# A minibinder against an Ignicoccus histidine kinase

An arginine projected from a loop of the target, a histidine kinase from Ignicoccus, placing a positive charge beside a largely hydrophobic helical surface. The sequence used may represent only one domain of the protein.

Target sequence: MHDILILVKMLEVSSIMKENLVSCEPNCKIEKAIKLMAKNDVGSVVVERGRLVGIFTERDLVKALSKGVSLEAPIREVMSRDPIVALKDESLESIVHKMLERGVRHIPIVDSEGRPIGVISLKDVVRKLYIDCGNI

Starting minibinder, 64 residues: SFLVRLFRSMSDEEREAAFEEFKRIMKEFLEEEEKGEDDGEFNEKDRKFLIVLMMLLAFLQALQ

Co-folded model of the target and the binder:
């Protein structure tokens, strides 16, 4: 295993997070959020109004459907409020710990002013680690 | 941490076996995600996998 230290350093949040932010505002219909998730091949949609307000995930969708919530309803009614967030410079260990502690598969990444700039998902972390570990 | 010290105490053969097992587990996770059979619920499988990831990260740190 040559240069494994280089591999570990390449596991920074910024190298893994999706910078193509998929978002909508709190009055966005659930139906639109679903279409955004499908169009962009993502498991979550950030809910924002200049700042992070919440996140709507595949889990939130399943819960909403199980309760018979109309897809015409605004996303604020079913989104996860006050999601745990991370900064761009956080370690991968911190991110995985946050996912485990809070029972979440998606963590919004925010800037110093609380504006969402990306999302890191469990799937993205595993894909990156698998690829990088395969090269060593 | 305890896990880092544990991994550092392993033989080279034991560490290689552990590394191959970590790769196998990640591959299985990705294959399940590609099937799209995930019900979206954070469940016991997700929790166990995150614990495995914590162990992998400690393992990688121990190689430093």
């Amino acid at each position: 295993m040559h240069d494994i230290l280089i591999l570990v350093k390449m596991l920074e949040v910024s190298s893994i997070m999706k910078e193509n932010l998929v978002s909508c505002e709190p009055n966005c219909k659930i139906e639109k959020a679903i279409k955004l998730m499908a169009k962009n091949d993502v498991g979550s949609v950030v809910v924002e109004r200049g700042r992070l307000v919440g996140i709507f995930t595949e889990r939130d969708l399943v819960k909403a459907l199980s309760k018979g919530v109309s897809l015409e309803a605004p996303i604020r009614e079913v989104m996860s409020r006050d999601p745990i967030v991370a900064l761009k410079d956080e370690s991968l260990e911190s991110i995985v710990h946050k996912m485990l502690e809070r029972g979440v598969r998606h963590i919004p990444i925010v800037d110093s002013e609380g504006r969402p700039i990306g999302v890191i998902s469990l799937k993205d972390v595993v894909r990156k680690l698998y690829i990088d570990c395969g090269n060593i | 941490s305890f896990l880092v010290r544990l991994f550092r105490s392993m033989s080279d053969e034991e560490r290689e076996a552990a590394f191959e097992e970590f790769k196998r587990i990640m591959k299985e996770f990705l294959e399940e995600e590609e099937k799209g059979e995930d019900d979206g619920e954070f469940n016991e499988k997700d929790r166990k996998f995150l614990i495995v990831l914590m162990m992998l990260l400690a393992f990688l740190q121990a190689l430093q």

All structures and binding effects were computed with a model, not measured.

In the starting design, binder helix 2 lay along the target's C-terminal helix, from Leu122 to Cys133. Binder helix 3 covered target Leu92 to Leu100, and the connecting loop met target Gly103 and Val104, next to the arginine, Arg105. Each variant was made from, and compared with, the best design so far. Replacements always refer to the binder.

## The two helices and their connecting loop

F19L+K27V+D46E+R47Y gave a large predicted loss. In binder helix 2, Leu19 still touched target Cys133 and Ile136, and Val27 still touched Tyr130. In helix 3, Glu46 kept the salt bridge to target Arg105 but no longer packed against it, while Tyr47 stayed on Leu100. Binder Glu33 lost its own bridge to Arg105. These modest changes did not readily explain so large a loss.

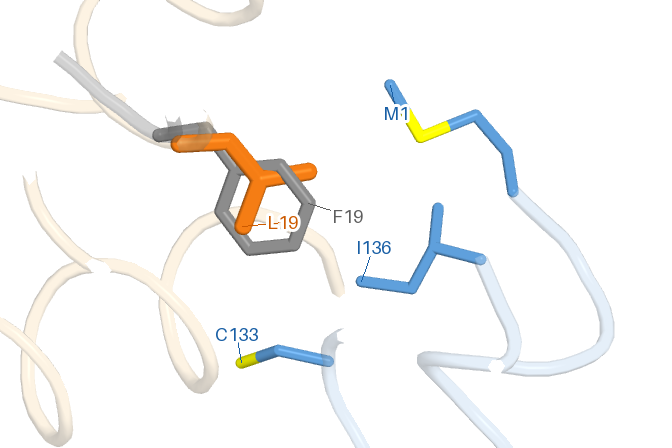
F19L near target Met1, Cys133 and Ile136, with the old side chain gray, the new one orange and target residues blue. Each close-up shows one of several predicted models, with close polar atoms joined by dashes; the description keeps to bonds found in a majority of the models.

L57I left computed binding about the same. The helix 3 leucine had rested on target Leu92, Glu93 and Val96; isoleucine kept these neighbors and added Leu11. Either isomer seemed to suit this mostly nonpolar patch, and the starting design was retained.

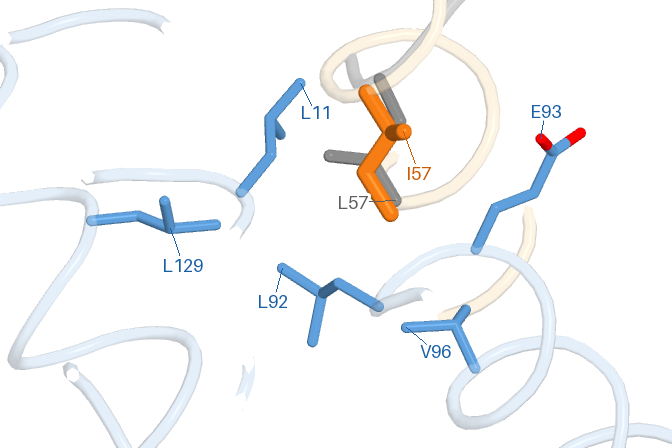
L57I with target Leu11, Leu92, Glu93 and Val96.

E16D+L30M+F42Y+L53Y scored below the starting design. In binder helix 2, Asp16 only grazed the target and Met30 lacked leucine's contact with target Val126. Tyr42 in the loop added target Arg105, and Tyr53 in helix 3 reached beyond Val96 to Val8, Leu92, Val125 and Leu129. The binder shifted, taking its Phe19 and Lys23 off target Cys133. The bulkier Tyr53 may have displaced it, although that replacement was not tested alone.

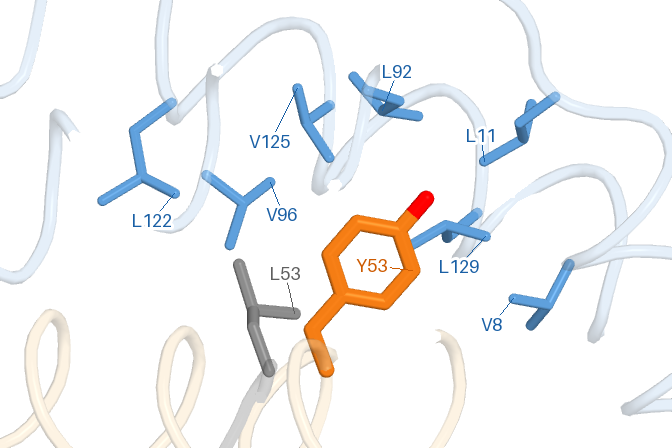
L53Y among target Val8, Leu92, Val96, Val125 and Leu129.

Computed binding was essentially unchanged by Q64A, which was set aside. The binder's terminal glutamine had only brushed target Val8, and alanine brushed Ile4 and Val8, suggesting that the amide contributed little.

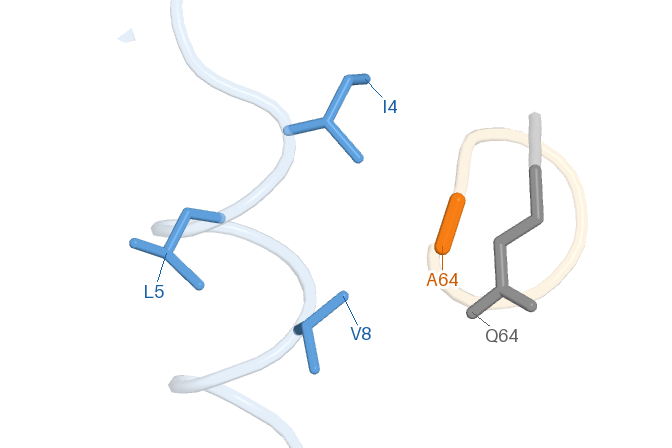
Q64A near target Ile4, Leu5 and Val8.

## The target's Arg105 loop and C-terminus

With F42L, computed binding went down. Phenylalanine in the binder loop had lain against target Gly103 and Val104, whereas leucine left both for Arg105. Glycine has no side chain and leaves its backbone accessible, so a flat ring probably covered this spot better than a branched aliphatic group.

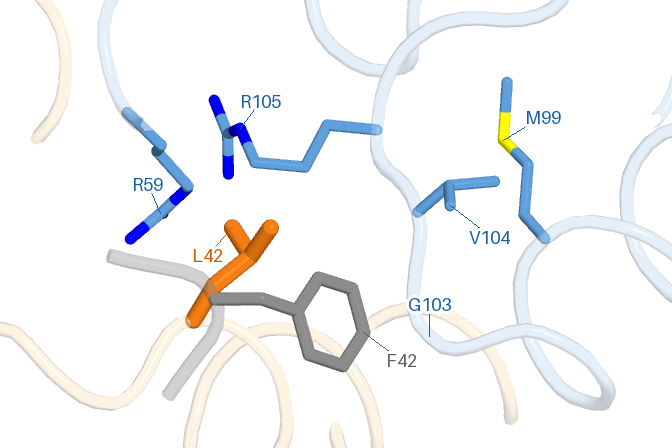
F42L beside target Gly103, Val104 and Arg105.

F19V produced a predicted loss. The helix 2 phenylalanine had covered target Cys133 and Ile136, but valine made no lasting contact. It was probably too short, and its branching at the beta carbon is also less favorable in a helix.

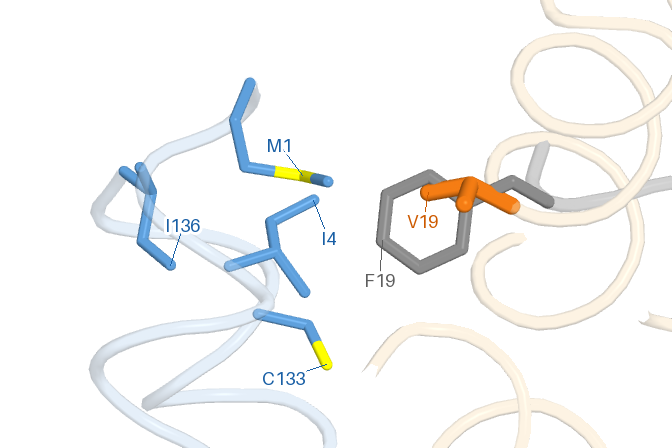
F19V near target Cys133 and Ile136.

E33Q scored about level with the starting design and was not kept. Neutralizing this helix 2 glutamate removed its salt bridge to target Arg105 and left glutamine without a stable partner. The bridge appeared dispensable, perhaps because exposed ion pairs compete with water and binder Asp46 also paired with that arginine.

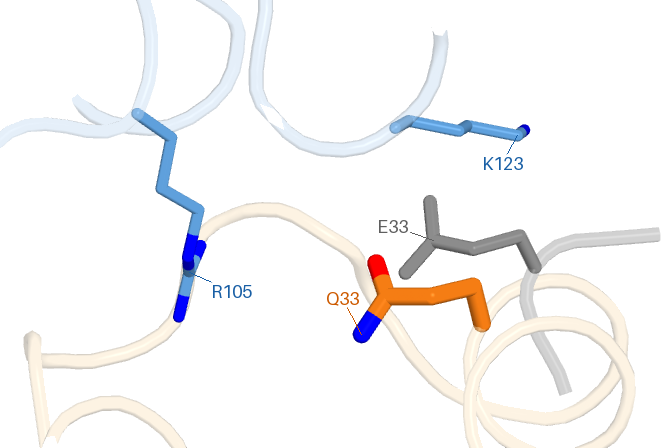
E33Q near target Arg105 and Lys123.

Computed binding fell sharply with F19S+F42M+L50I+L63I. Binder Ser19 exchanged nonpolar packing for a hydrogen bond to the backbone of target Ile136. Met42 touched target Met99, Gly103 and Arg105 but lost Val104. In helix 3, Ile50 kept target Met99, Leu100 and Leu122, and position 63 remained out of contact. Removing both rings was a plausible cause, given the single replacements at 19 and 42.

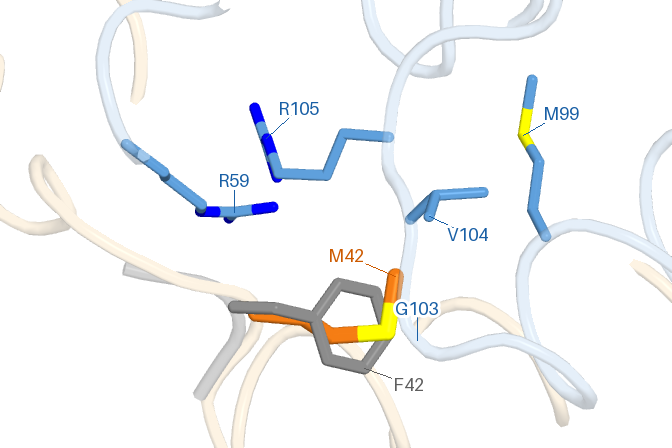
F42M with target Met99, Gly103, Val104 and Arg105.

K23W+L30A+F42L+D46N brought a predicted loss. In binder helix 2, Trp23 spread from target Cys133 to Leu7 and Gly134, while the small Ala30 gave up Val126 and Arg127, keeping only Tyr130. Leu42 again missed target Val104, and neutral Asn46 traded the Arg105 salt bridge for contact with Leu122. The binder also shifted. F42L had been unfavorable alone, so the part played by the others remained uncertain.

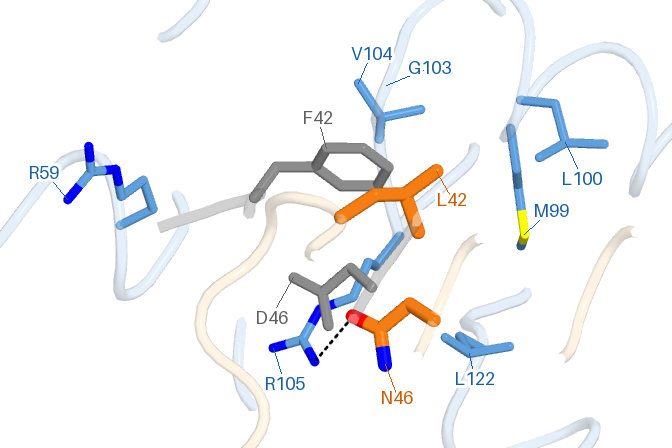
F42L+D46N around target Gly103, Val104, Arg105 and Leu122.

## The central helical surface and its edges

K27N+L30Q+E33L+F42H scored far below the starting design. The complex could not be modelled reliably, so no new contacts could be assigned. Binder Lys27 had lain on target Tyr130, Leu30 on Val126, Arg127 and Tyr130, and Phe42 on the loop, while Glu33 had paired with Arg105. More polar groups at 30 and 42 may have weakened the packing there.

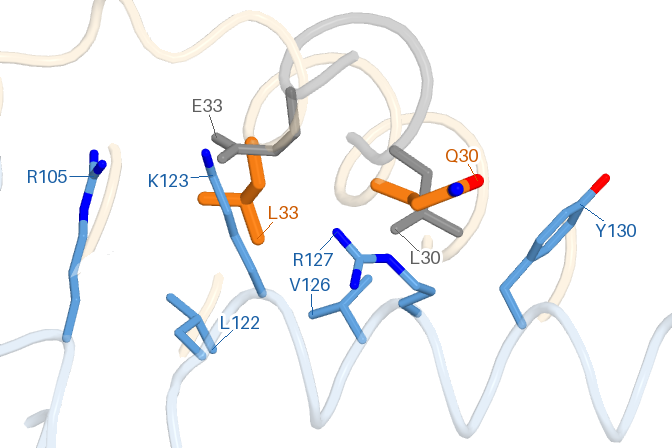
L30Q+E33L with target Arg105, Val126, Arg127 and Tyr130.

For F29L+D39E+L57S+L60F, computed binding went down. Leu29 in binder helix 2 kept target Val126 but exchanged Leu122 for Lys123, and Glu39 in the loop only skimmed the target. In helix 3, the small, polar Ser57 gave up the packing against target Leu92, Glu93 and Val96, while Phe60 found Leu5 and Lys9. The binder moved, and its new contacts apparently did not make up for the nonpolar ones lost.

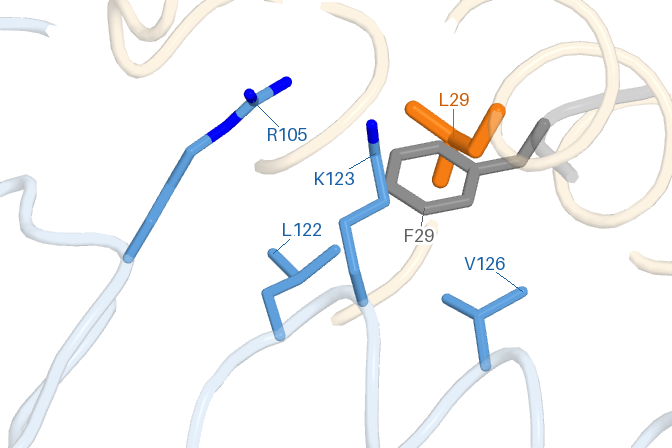
F29L near target Leu122, Lys123 and Val126.

F19L+F42Y+L57I+Q64A gave a predicted gain and became the best design so far. Binder Leu19 retained target Cys133 and Ile136 and added Met1, while Tyr42 preserved the ring against Gly103 and Val104. Ile57 added target Leu11, and Ala64 settled against Leu7. Binder Lys23 also gained a hydrogen bond to the backbone of target Cys133. L57I and Q64A had been neutral alone, and the other two had appeared in lower-scoring combinations, so no single replacement could be credited.

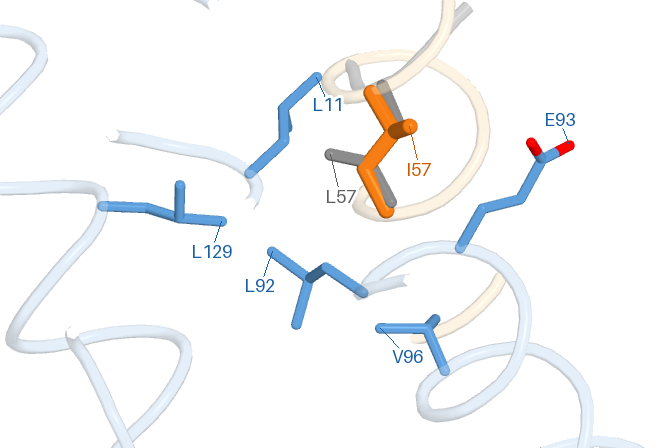
L57I among target Leu11, Leu92, Glu93, Val96 and Leu129.

With F49V, computed binding went up, and this variant was carried forward. Valine in binder helix 3 touched target Leu122 and Val126, as phenylalanine had. Nearby, binder Asp46 gained target Leu122 and binder Leu50 gained Val96, although binder Gln61 lost a hydrogen bond to target Glu93. A smaller hydrophobic side chain may have let the helix seat more closely.

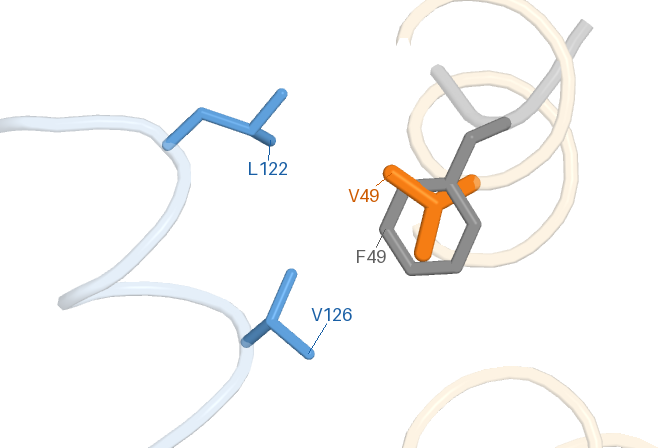
F49V against target Leu122 and Val126.

## Around target Tyr130 and the end of binder helix 3

K23R made no appreciable difference to computed binding, and lysine was retained. The helix 2 lysine had lain along target Tyr130 and Cys133, hydrogen bonding to the backbone of the latter. Arginine bonded to the Tyr130 backbone instead and also touched Gly134. Both offer a long stem and a hydrogen-bond donor, which may explain their equivalence at this helix end.

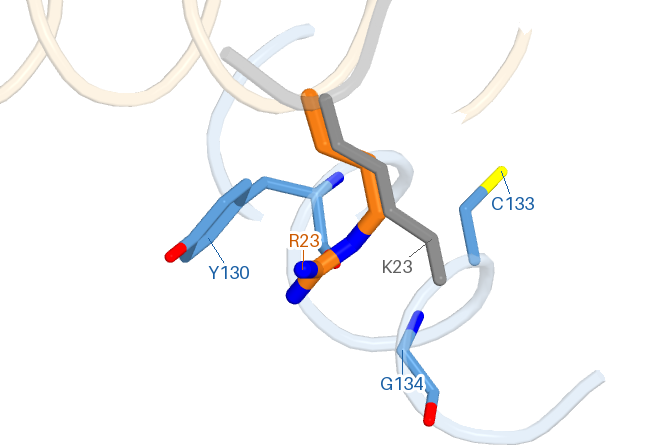
K23R with target Tyr130, Cys133 and Gly134.

L19I+L30E+M54T+Q61E scored below the best design so far. Binder Ile19, beta-branched like the earlier valine, lost contact with target Cys133 and Ile136, and Glu30 lost Tyr130. In helix 3, Thr54 only grazed target Val96, where methionine had covered both Val96 and His97. Glu61 brought a negative charge close to target Glu93. Reduced packing and repulsion could both have contributed.

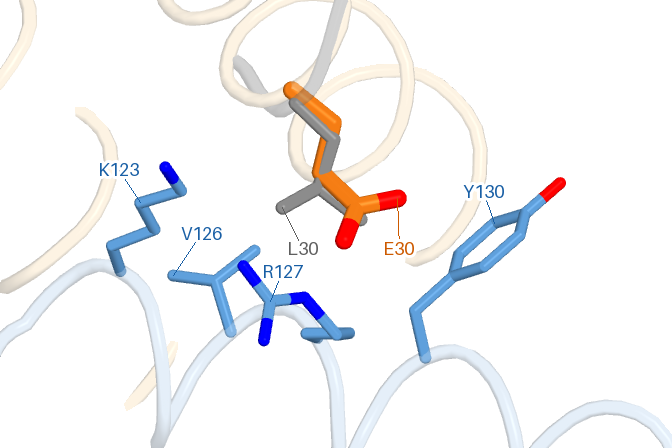
L30E near target Val126, Arg127 and Tyr130.

A predicted loss followed K23W+K27R+Y42F+I57W. Binder Trp23 touched target Tyr130, Cys133 and Gly134 but lacked lysine's backbone hydrogen bond. Arg27 and Phe42 kept their predecessors' contacts, while Trp57 lost target Leu11. Elsewhere, binder Leu19 left target Cys133 and Ile136, and binder Met26 left Leu129. The tryptophans may have been too bulky for close seating, although neither was tested alone.

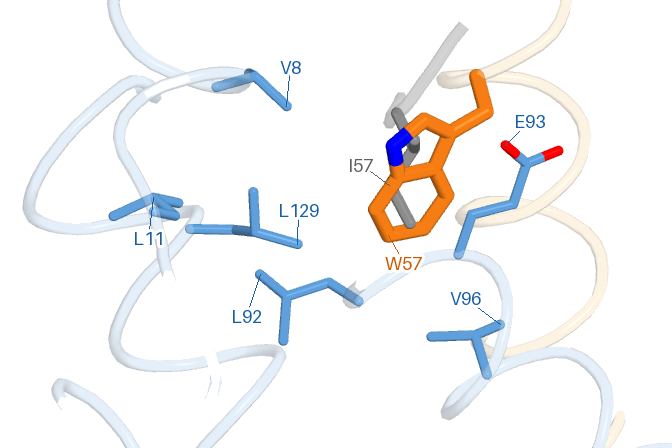
I57W among target Leu11, Leu92, Glu93 and Val96.

F29M+R47Y+V49D+L60Y caused a large predicted loss, and no trustworthy binding arrangement emerged. Previously, binder Phe29 and Val49 had shared target Leu122 and Val126, binder Arg47 had lain on Leu100, and binder Leu60 had touched Met10 and Leu11. A charged Asp49 facing nonpolar residues was a likely liability, though R47Y had also appeared in an earlier large loss.

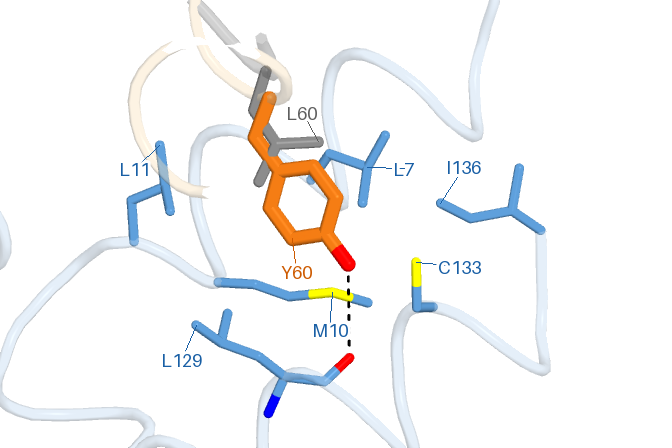
L60Y near target Leu7, Met10 and Leu11.

M26E sent computed binding steeply down. Glutamate in binder helix 2 touched the same target residues as methionine: Val126, Leu129 and Tyr130. The contacts therefore said little, and the likely cost was stripping water from a carboxylate in a hydrophobic site with no compensating charge.

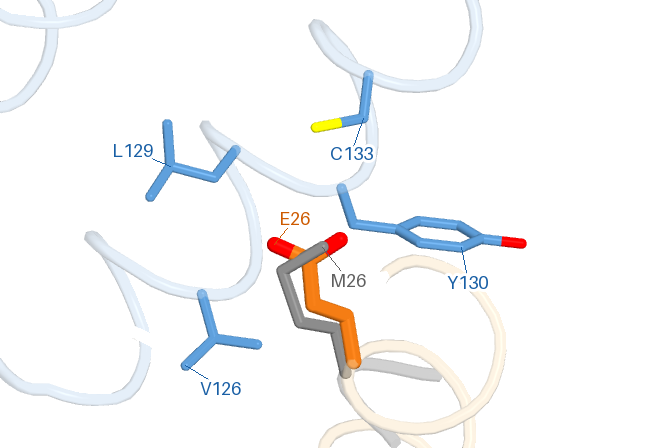
M26E against target Val126, Leu129 and Tyr130.

## The interface as a whole

The best design overall carried F19L+F42Y+F49V+L57I+Q64A. It scored far above the starting design, and its interface was predicted with confidence.

Final sequence: SFLVRLFRSMSDEEREAALEEFKRIMKEFLEEEEKGEDDGEYNEKDRKVLIVLMMLIAFLQALA

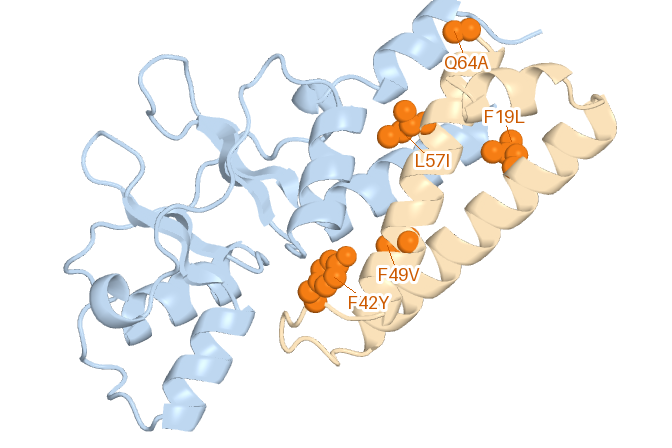
The final complex, with the target pale blue, the binder pale orange and side chains that differ from the start shown as orange spheres.

The predictions favored a continuous nonpolar face against the target's helices. The clearest preferences were for methionine over an acid at binder position 26, facing target Val126, Leu129 and Tyr130, and for compact valine over phenylalanine at 49, facing Leu122 and Val126. Position 19 did best with leucine or phenylalanine, which reached target Cys133 and Ile136, and position 42 with phenylalanine or tyrosine against Gly103 and Val104.

Binder Phe29, Leu30, Leu50, Leu53 and Met54 completed the hydrophobic face, though the evidence for them came only from contacts and combined replacements. Binder Asp46 kept its salt bridge to target Arg105, whereas the charge at binder position 33 was dispensable. Leucine or isoleucine served at 57, lysine or arginine at 23, and glutamine or alanine at 64.

The predictions argued against charge within the nonpolar face, valine at 19 and leucine at 42. Less certainly, they disfavored other short or beta-branched residues at 19, large rings at 23, 53 and 57, and an acid near target Glu93.